# Side-chain swaps in a minibinder against IscR

The target is the HTH-type transcriptional regulator IscR from Planctomycetia.

Target sequence: MFSQTAEYAVRAVVWLAQHKEGGPVGNQTIAEGTQVSVSYLAKILQALAKAELLSSRRGAGGGFELISDIGQLTVLDVVNAVDPIQKFEACPLKLMTHKRKRCPMHASLNEAAEKVEQVLSGYTIADLLKDKSRPTPMADTTRDSSRYRSSI

Starting minibinder: GIRDIFSELLRQLVRDAKNADNPDSDEIVREWKQLIEAAQEPDNEDEIYVFLQVWRRIQEIFRRYFS

Folding the sequences together gives this model.
């Protein structure tokens, strides 16, 4: 069980923003463009549509289409639609009498989560498209950096 | 950049884990340090995606030891 949902949701939204002029796009085409499995992507696209970031249309010529303004849609908005950043509450009541003082990690992680939210809210989807001079390494160094997946 | 913000955030979390009176803190620190090293390796991915990946792994490690 792994939860790459937020990353894949952002990749899907960026891809759809780049292909907006073609109209709605089916799951298979989006999966090929994002290199996400079709079944995993289907769950993500449904969550994004439920959050009203995408529209969905059935039938021939149907699929998903980005309906939000990419100049205002933030990475945080996308993350919140599919995998909200959770804050950690204080310990349950039966444990709170003493141990709250002894576990600063809840406070530190909640502070970190707030900083993560601040970072993600500072980037719009349009900002990510401007960085799309994307490192398709047609140049000299080719395969080394893209194999960074297993430890993250 | 994002990578600098991320590194400082992780270093603060490692300091706090070392100072926590938690029997698993050594393992938590070890796992988080591995994430710091992995996130700093050169690659061709946009920093935002690396940032999302590592933040999620931090939360998974935390939930494993504090759930």
């Amino acid at each position: 069980m792994f939860s790459q949902t937020a990353e894949y949701a952002v990749r899907a939204v960026v891809w759809l923003a780049q292909h907006k002029e073609g109209g709605p796009v089916g799951n298979q085409t989006i999966a090929e463009g994002t290199q996400v499995s079709v079944s995993y992507l289907a769950k993500i696209l449904q969550a994004l549509a439920k959050a009203e970031l995408l529209s969905s249309r059935r039938g021939a010529g149907g699929g998903f289409e980005l309906i939000s303004d990419i100049g205002q849609l933030t990475v945080l908005d996308v993350v919140n639609a599919v995998d909200p950043i959770q804050k950690f509450e204080a310990c349950p009541l039966k444990l709170m009498t003493h141990k709250r003082k002894r576990c600063p990690m809840h406070a530190s992680l909640n502070e970190a989560a707030e900083k993560v939210e601040q970072v993600l809210s500072g980037y719009t989807i349009a900002d990510l498209l401007k960085d799309k001079s994307r490192p398709t390494p047609m140049a000299d160094t080719t395969r080394d950096s893209s194999r960074y997946r297993s430890s993250i | 950049g994002i990578r600098d913000i991320f590194s400082e955030l992780l270093r603060q979390l490692v300091r706090d884990a070392k100072n926590a009176d938690n029997p698993d803190s050594d393992e938590i620190v070890r796992e988080w340090k591995q994430l710091i090293e992995a996130a700093q390796e050169p690659d061709n991915e946009d920093e935002i995606y690396v940032f999302l990946q590592v933040w999620r792994r931090i939360q998974e490690i935390f939930r494993r030891y504090f759930s």

All structures and binding effects described here are computed predictions, and none has been measured.

## Ile58Arg

With Ile58Arg, the binder is predicted to bind far less readily than the baseline, the best design so far. Ile58, in the binder's third helix, only grazes the target's Leu109, and the arginine variant cannot be placed reliably. So marginal a contact hardly explains the loss, though a long, charged side chain may disturb nearby hydrophobic packing.

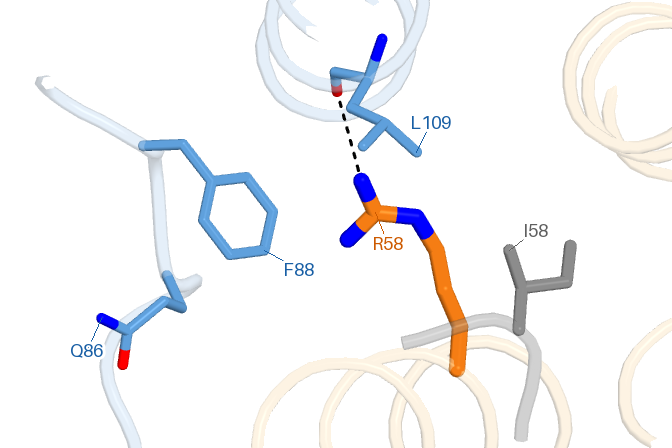
Ile58Arg beside the target's Gln86, Phe88 and Leu109, with the old side chain in gray, the new one in orange and target residues in blue. Only one of the repeated predictions is pictured each time, with dashes for its possible hydrogen bonds; only those that persist from model to model count as bonds in the text.

## Asp16Gln

Between Asp16Gln and the baseline, predicted binding strongly favors the baseline. Asp16, in the first helix, rests against the target's Ser108 and hydrogen-bonds to it. The longer, neutral glutamine lies against the target's Pro104 and Met105 instead. The binder shifts, and its Glu45 loses a salt bridge to the target's Arg11, so the cost may extend beyond the local hydrogen bond.

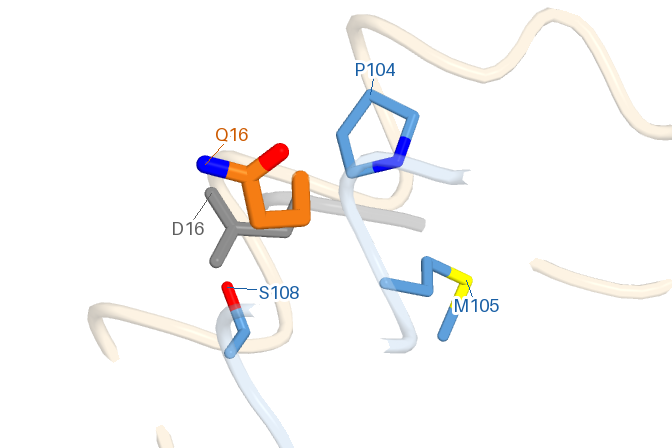
Asp16Gln with the target's Pro104, Met105 and Ser108.

## Tyr49Asn

Much weaker binding is computed for Tyr49Asn. The tyrosine, in the third helix, lies across the target's Val10 and Arg11, whereas with asparagine no dependable binding arrangement emerges. A short, polar amide probably cannot replace a ring that covers both a valine and the hydrocarbon stem of an arginine.

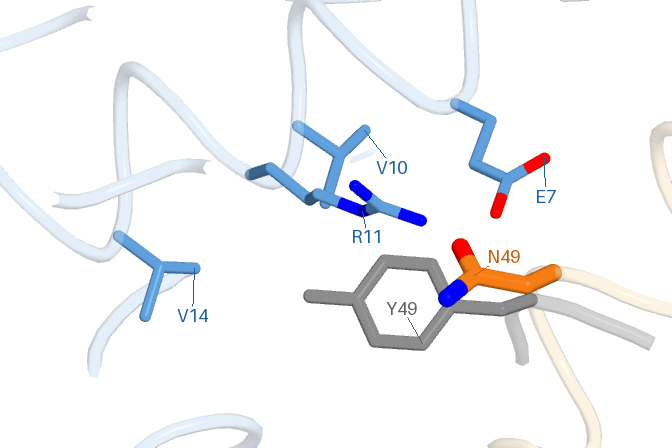
Tyr49Asn with the target's Glu7, Val10, Arg11 and Val14.

## Ala17Asp

Here Ala17Asp sharply lowers predicted binding. The alanine, in the first helix, sits against the target's Met105, and the aspartate variant's position on the target is uncertain. A carboxylate pressed against methionine would give up water without gaining a polar partner, a plausible cause of the loss.

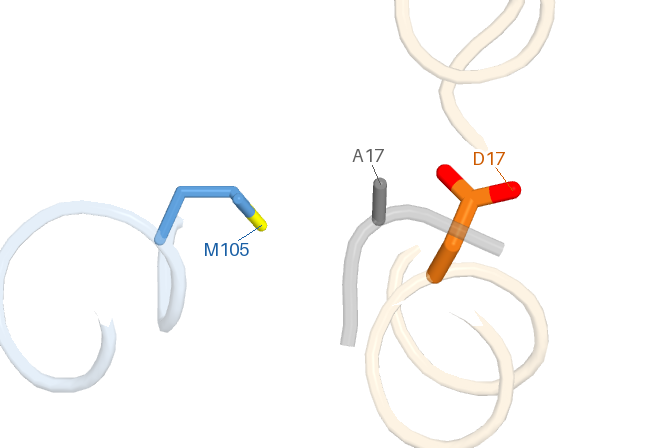
Ala17Asp beside the target's Met105, with the variant laid onto the earlier design's pose.

## Tyr49Phe

Carrying Tyr49Phe, the binder is expected to bind about as before. Phenylalanine covers the target's Val10 and Arg11 just as tyrosine does. Together with the asparagine trial, this suggests that the ring matters and the hydroxyl is dispensable. The baseline keeps tyrosine.

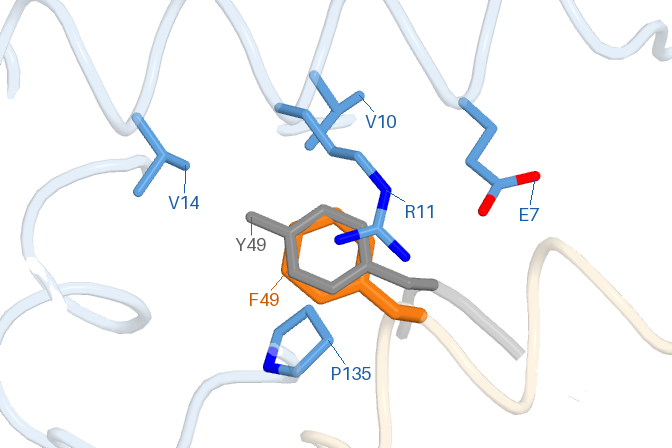
Tyr49Phe with the target's Glu7, Val10, Arg11, Val14 and Pro135.

## Leu9Arg

Set against Leu9Arg, the baseline has a large advantage in predicted binding. Leu9, in the first helix, nestles against the target's Ala112 and Lys115, while arginine leaves the complex poorly defined. The likely difficulty is a positive charge placed in a nonpolar contact and next to a lysine.

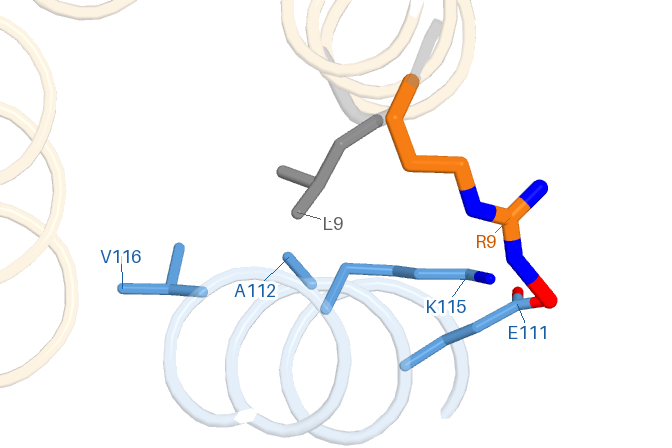
Leu9Arg with the target's Glu111, Ala112, Lys115 and Val116.

## Asp16Pro, Phe51Val and Phe62Met

The computed result for Asp16Pro, Phe51Val and Phe62Met together is much weaker binding. Proline, which tends to disrupt helices, trades the hydrogen bond to the target's Ser108 for contact with Pro104. In the third helix, Val51 still reaches the target's Val116, Val119 and Leu120. Met62, however, retains only Phe88 of the target pocket that phenylalanine fills, losing Met105, His106 and Leu109. The binder shifts, and its Ala17 and Trp32 also leave the target's Met105. No single swap can be assigned the loss.

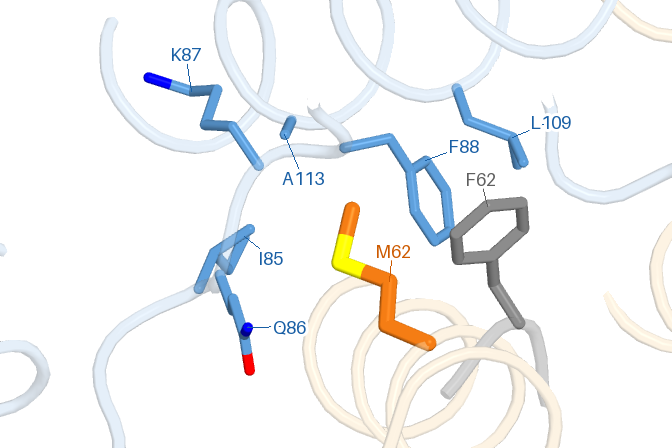
Phe62Met with the target's Ile85, Gln86, Phe88 and Leu109, the old binder laid onto the new pose.

## Ile2Tyr, Asn44His and Gln53Ser

In this trial Ile2Tyr, Asn44His and Gln53Ser jointly lower predicted binding by a wide margin. In the baseline, Ile2 meets the target's Tyr123, the loop residue Asn44 touches its Ser145, and Gln53 hydrogen-bonds to its Glu7. The variant has no trustworthy placement. Tyrosine may crowd its site, or serine may be too short to reach the glutamate, but these effects cannot be separated.

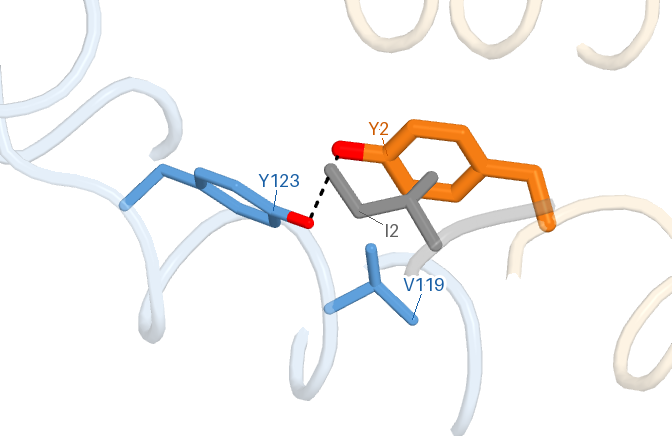
Ile2Tyr with the target's Val119 and Tyr123.

## Ala17Gly

With Ala17Gly, the modelled binder binds less readily. Removing the methyl group removes the contact with the target's Met105. The binder moves, drawing its Leu13 off the target's Ser108 and Leu109 while its Ile5 and Phe6 meet the target's Ala112. Both the missing packing and glycine's flexibility could unsettle the first helix.

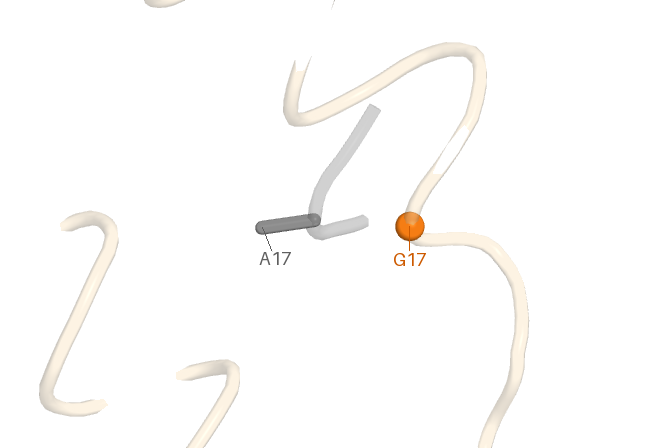
Ala17Gly, with the old binder laid onto the new pose and no target residue close enough to be drawn.

## Arg56Tyr

Comparing Arg56Tyr with the baseline, the advantage in predicted binding goes to the variant. Arg56, in the third helix, contacts only the target's Ser3. Tyrosine fits against the target's Ala6, Asp83 and Ile85 and hydrogen-bonds to the backbone of Asp83. The binder's Leu52 also gains contact with the target's Glu7 and Val10. A rigid ring with a polar tip seems well suited to this recess, which offers both nonpolar surface and a backbone partner. The variant becomes the baseline.

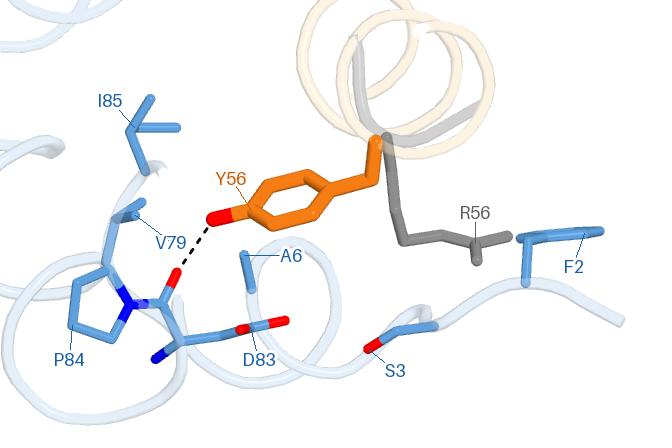
Arg56Tyr among the target's Ser3, Ala6, Asp83 and Ile85.

## Leu13Asn

Far weaker binding is computed for Leu13Asn. Leucine spans the target's Ser108, Leu109 and Ala112 from the first helix, whereas asparagine merely brushes the target's Met105. The binder is displaced, and its Asp16 and Ala17 lose their packing too. Although similar in size, the amide appears a poor substitute for leucine on this largely nonpolar surface.

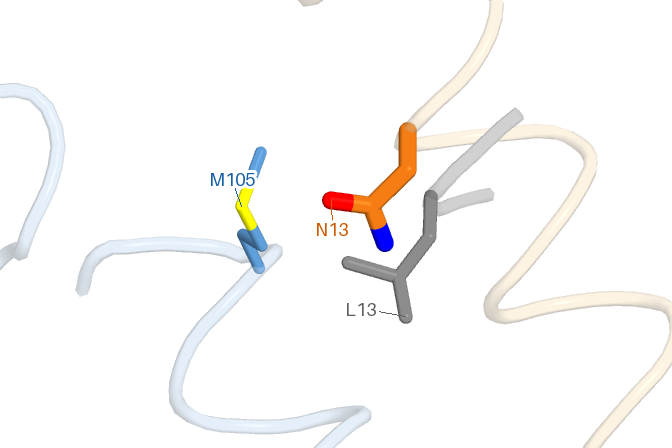
Leu13Asn near the target's Met105, with the old binder laid onto the new pose.

## Ile5Leu

Here Ile5Leu lowers predicted binding. Isoleucine, early in the first helix, only skims the target's Val119, while leucine lies against both Val119 and Lys115. Farther away, the binder's Gln59 and Phe66 lose contact with the target's Phe88 and Cys103, respectively. The local contacts do not explain the decline, and they show that touching more of the target need not help.

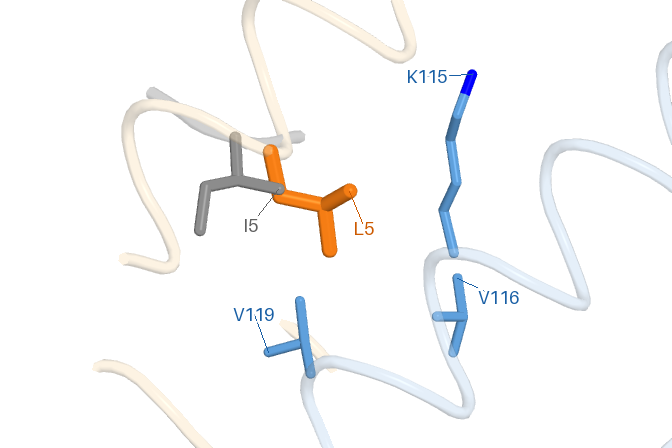
Ile5Leu with the target's Lys115, Val116 and Val119.

## Arg63Tyr

Bearing Arg63Tyr, the binder is predicted to bind much as before. Both side chains, late in the third helix, lean on the target's Phe88. The binder's Tyr56 gains contact with the target's Ser3, while its Arg57, Gln59 and Phe66 lose some packing. Either an arginine or an aromatic ring apparently serves here, and the baseline keeps arginine.

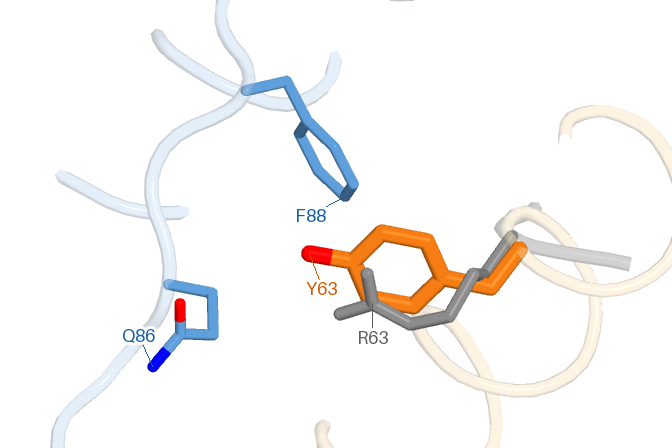
Arg63Tyr with the target's Gln86 and Phe88.

## Gln53Arg

Against the baseline, Gln53Arg has the advantage in predicted binding. Glutamine, in the third helix, hydrogen-bonds to the target's Glu7, and arginine turns this into a salt bridge. The attraction seems to outweigh the nearby positive charge of the target's Arg11. Packing changes elsewhere as well: the binder's Phe6 gains the target's Val119, its Phe51 loses Val119 and Leu120, and its Asp16 leaves the target's Ser108 and lies near Glu111. Arg53 joins Tyr56 in the baseline.

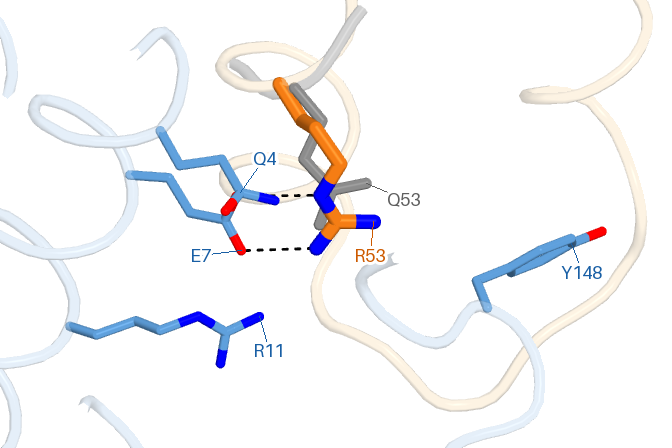
Gln53Arg with the target's Gln4, Glu7, Arg11 and Tyr148.

## Ile48Leu

For Ile48Leu, computed binding is essentially unaltered. Both isomers sit against the target's Val75 and Leu128 from the start of the third helix, with some contacts exchanged elsewhere. This patch seems to accept either branching pattern, and isoleucine stays.

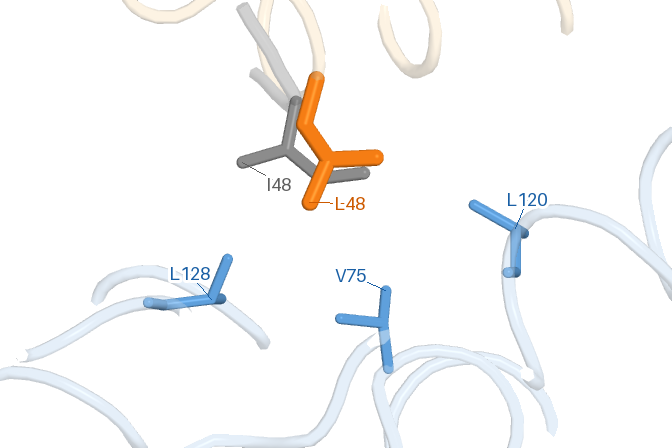
Ile48Leu with the target's Val75, Leu120 and Leu128.

## Leu9Ile, Ala20Phe and Phe66Leu

Together Leu9Ile, Ala20Phe and Phe66Leu raise predicted binding. In the current baseline Leu9 touches the target's Lys115 and Val116, and isoleucine adds Ala112. In the loop after the first helix, Phe20 puts a larger hydrophobic surface against the target's Pro104 and Met105, which alanine also touches. Leu66 gives up phenylalanine's contacts with the target's Leu93 and Cys103. Meanwhile the binder's Phe6 reaches the target's Leu120, and its Asp46 forms a salt bridge with the target's Lys132. Better nonpolar packing may underlie the gain, but the credit belongs to the set, and all three swaps enter the baseline.

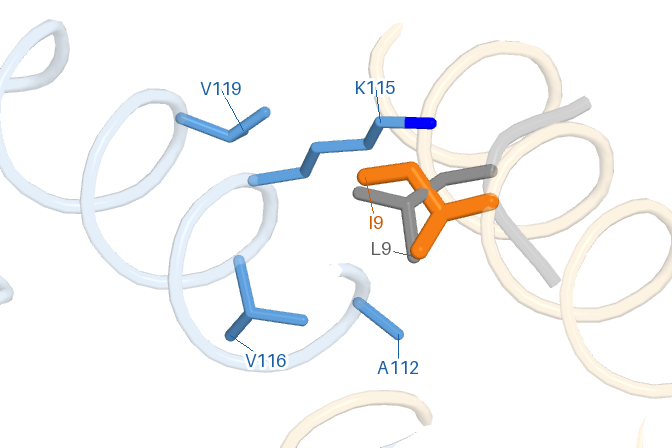
Leu9Ile with the target's Ala112, Lys115, Val116 and Val119.

## Ile2Val, Ala17Trp and Gln59Trp

With Ile2Val, Ala17Trp and Gln59Trp, the binder is expected to bind less readily. Val2 keeps the contact with the target's Tyr123. Where Ala17 now only grazes the target's Met105, tryptophan lies against it and hydrogen-bonds to its backbone and to Ser108. Trp59 exchanges glutamine's hydrogen bond to the target's Gln86 backbone for packing on Gln86, Phe88 and Leu109. However, the binder's Ser25 and Ile28 lose the target's Met105, and its Ile5 loses the target's Val119. The bulky rings may displace existing contacts, though no swap is isolated as the cause.

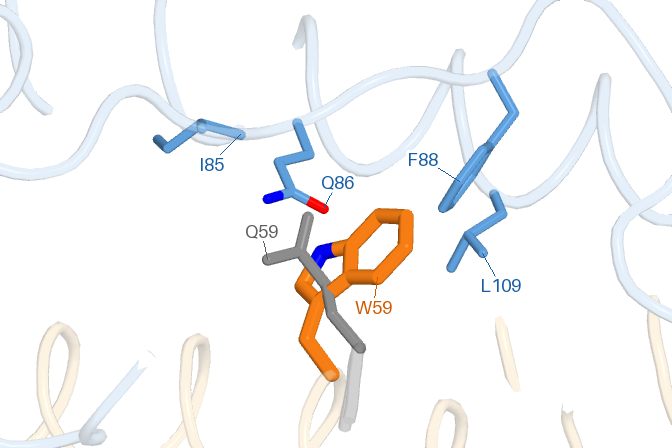
Gln59Trp with the target's Ile85, Gln86, Phe88 and Leu109.

## Pro42Ser, Asp43Pro and Glu60Asp

Weighed against the baseline, Pro42Ser, Asp43Pro and Glu60Asp give a near tie in predicted binding. The binder's loop positions 42 and 43 make no lasting contact with the target, before or after. Glu60 brushes the target's Ser3, and aspartate brushes Phe2 as well. Such peripheral positions probably contribute little, and the baseline is retained.

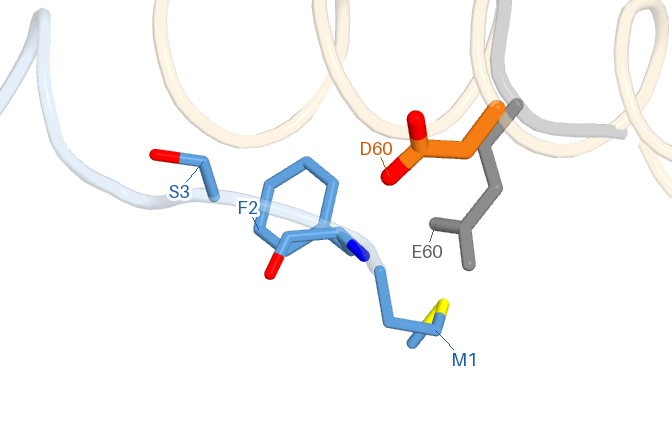
Glu60Asp with the target's Met1, Phe2 and Ser3.

## Ser67Gln

Computed binding is about the same for Ser67Gln. Neither side chain at the binder's C-terminus engages the target consistently. Elsewhere the binder's Phe20 gains the target's Cys103 and its Phe6 loses the target's Leu120, with no clear net effect. Serine remains.

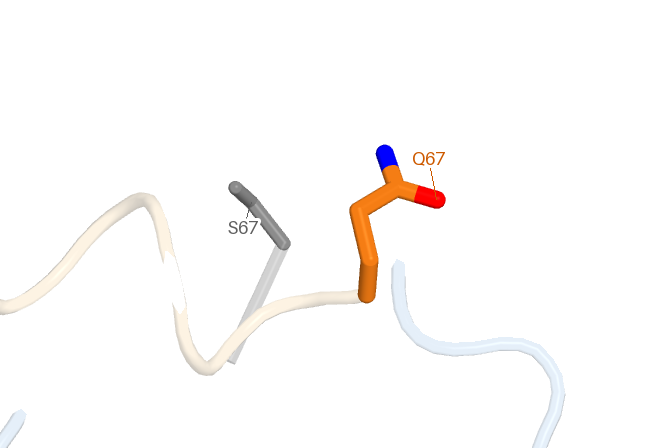
Ser67Gln, with the old binder laid onto the new pose and no target residue close enough to be drawn.

## What the target wants from a binder

The best design carries Leu9Ile, Ala20Phe, Gln53Arg, Arg56Tyr and Phe66Leu. It is predicted to bind far better than the starting minibinder, and its interface is modelled with confidence.

Final sequence: GIRDIFSEILRQLVRDAKNFDNPDSDEIVREWKQLIEAAQEPDNEDEIYVFLRVWYRIQEIFRRYLS

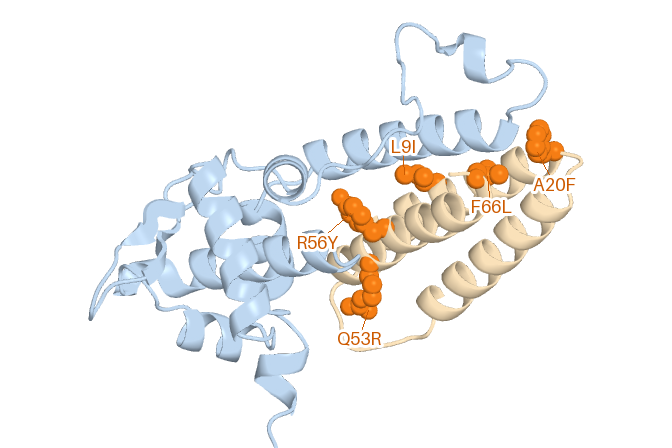
The final complex, with the target in pale blue, the binder in pale orange and side chains that differ from the start as orange spheres.

The predictions favor a hydrophobic face along the target helix running from Pro104 to Leu120. The binder supplies it with aliphatic side chains at 9 and 13, a small nonpolar alanine at 17, and isoleucine in preference to leucine at 5. The binder's Phe6, Phe20, Trp32, Phe51, Trp55 and Phe62 complete this face, although none is tested alone.

On the binder's third helix, the predictions favor isoleucine or leucine at 48 and an aromatic ring at 49, over the target's Val10 and Arg11. The clearest individual gains come from arginine at 53, paired with the target's Glu7, and tyrosine at 56, which combines packing with a hydrogen bond to the target's Asp83 backbone. Salt bridges from the binder's Glu45 and Asp46 to the target's Arg11 and Lys132 border this region, while binder positions 42, 43, 60, 63 and 67 tolerate the swaps tried.

The predictions disfavor charged side chains at binder positions 9, 17 and 58, asparagine at 13 or 49, glycine at 17, and glutamine in place of Asp16. Added bulk and new contacts are no guarantee of better predicted binding, particularly when established packing is lost elsewhere.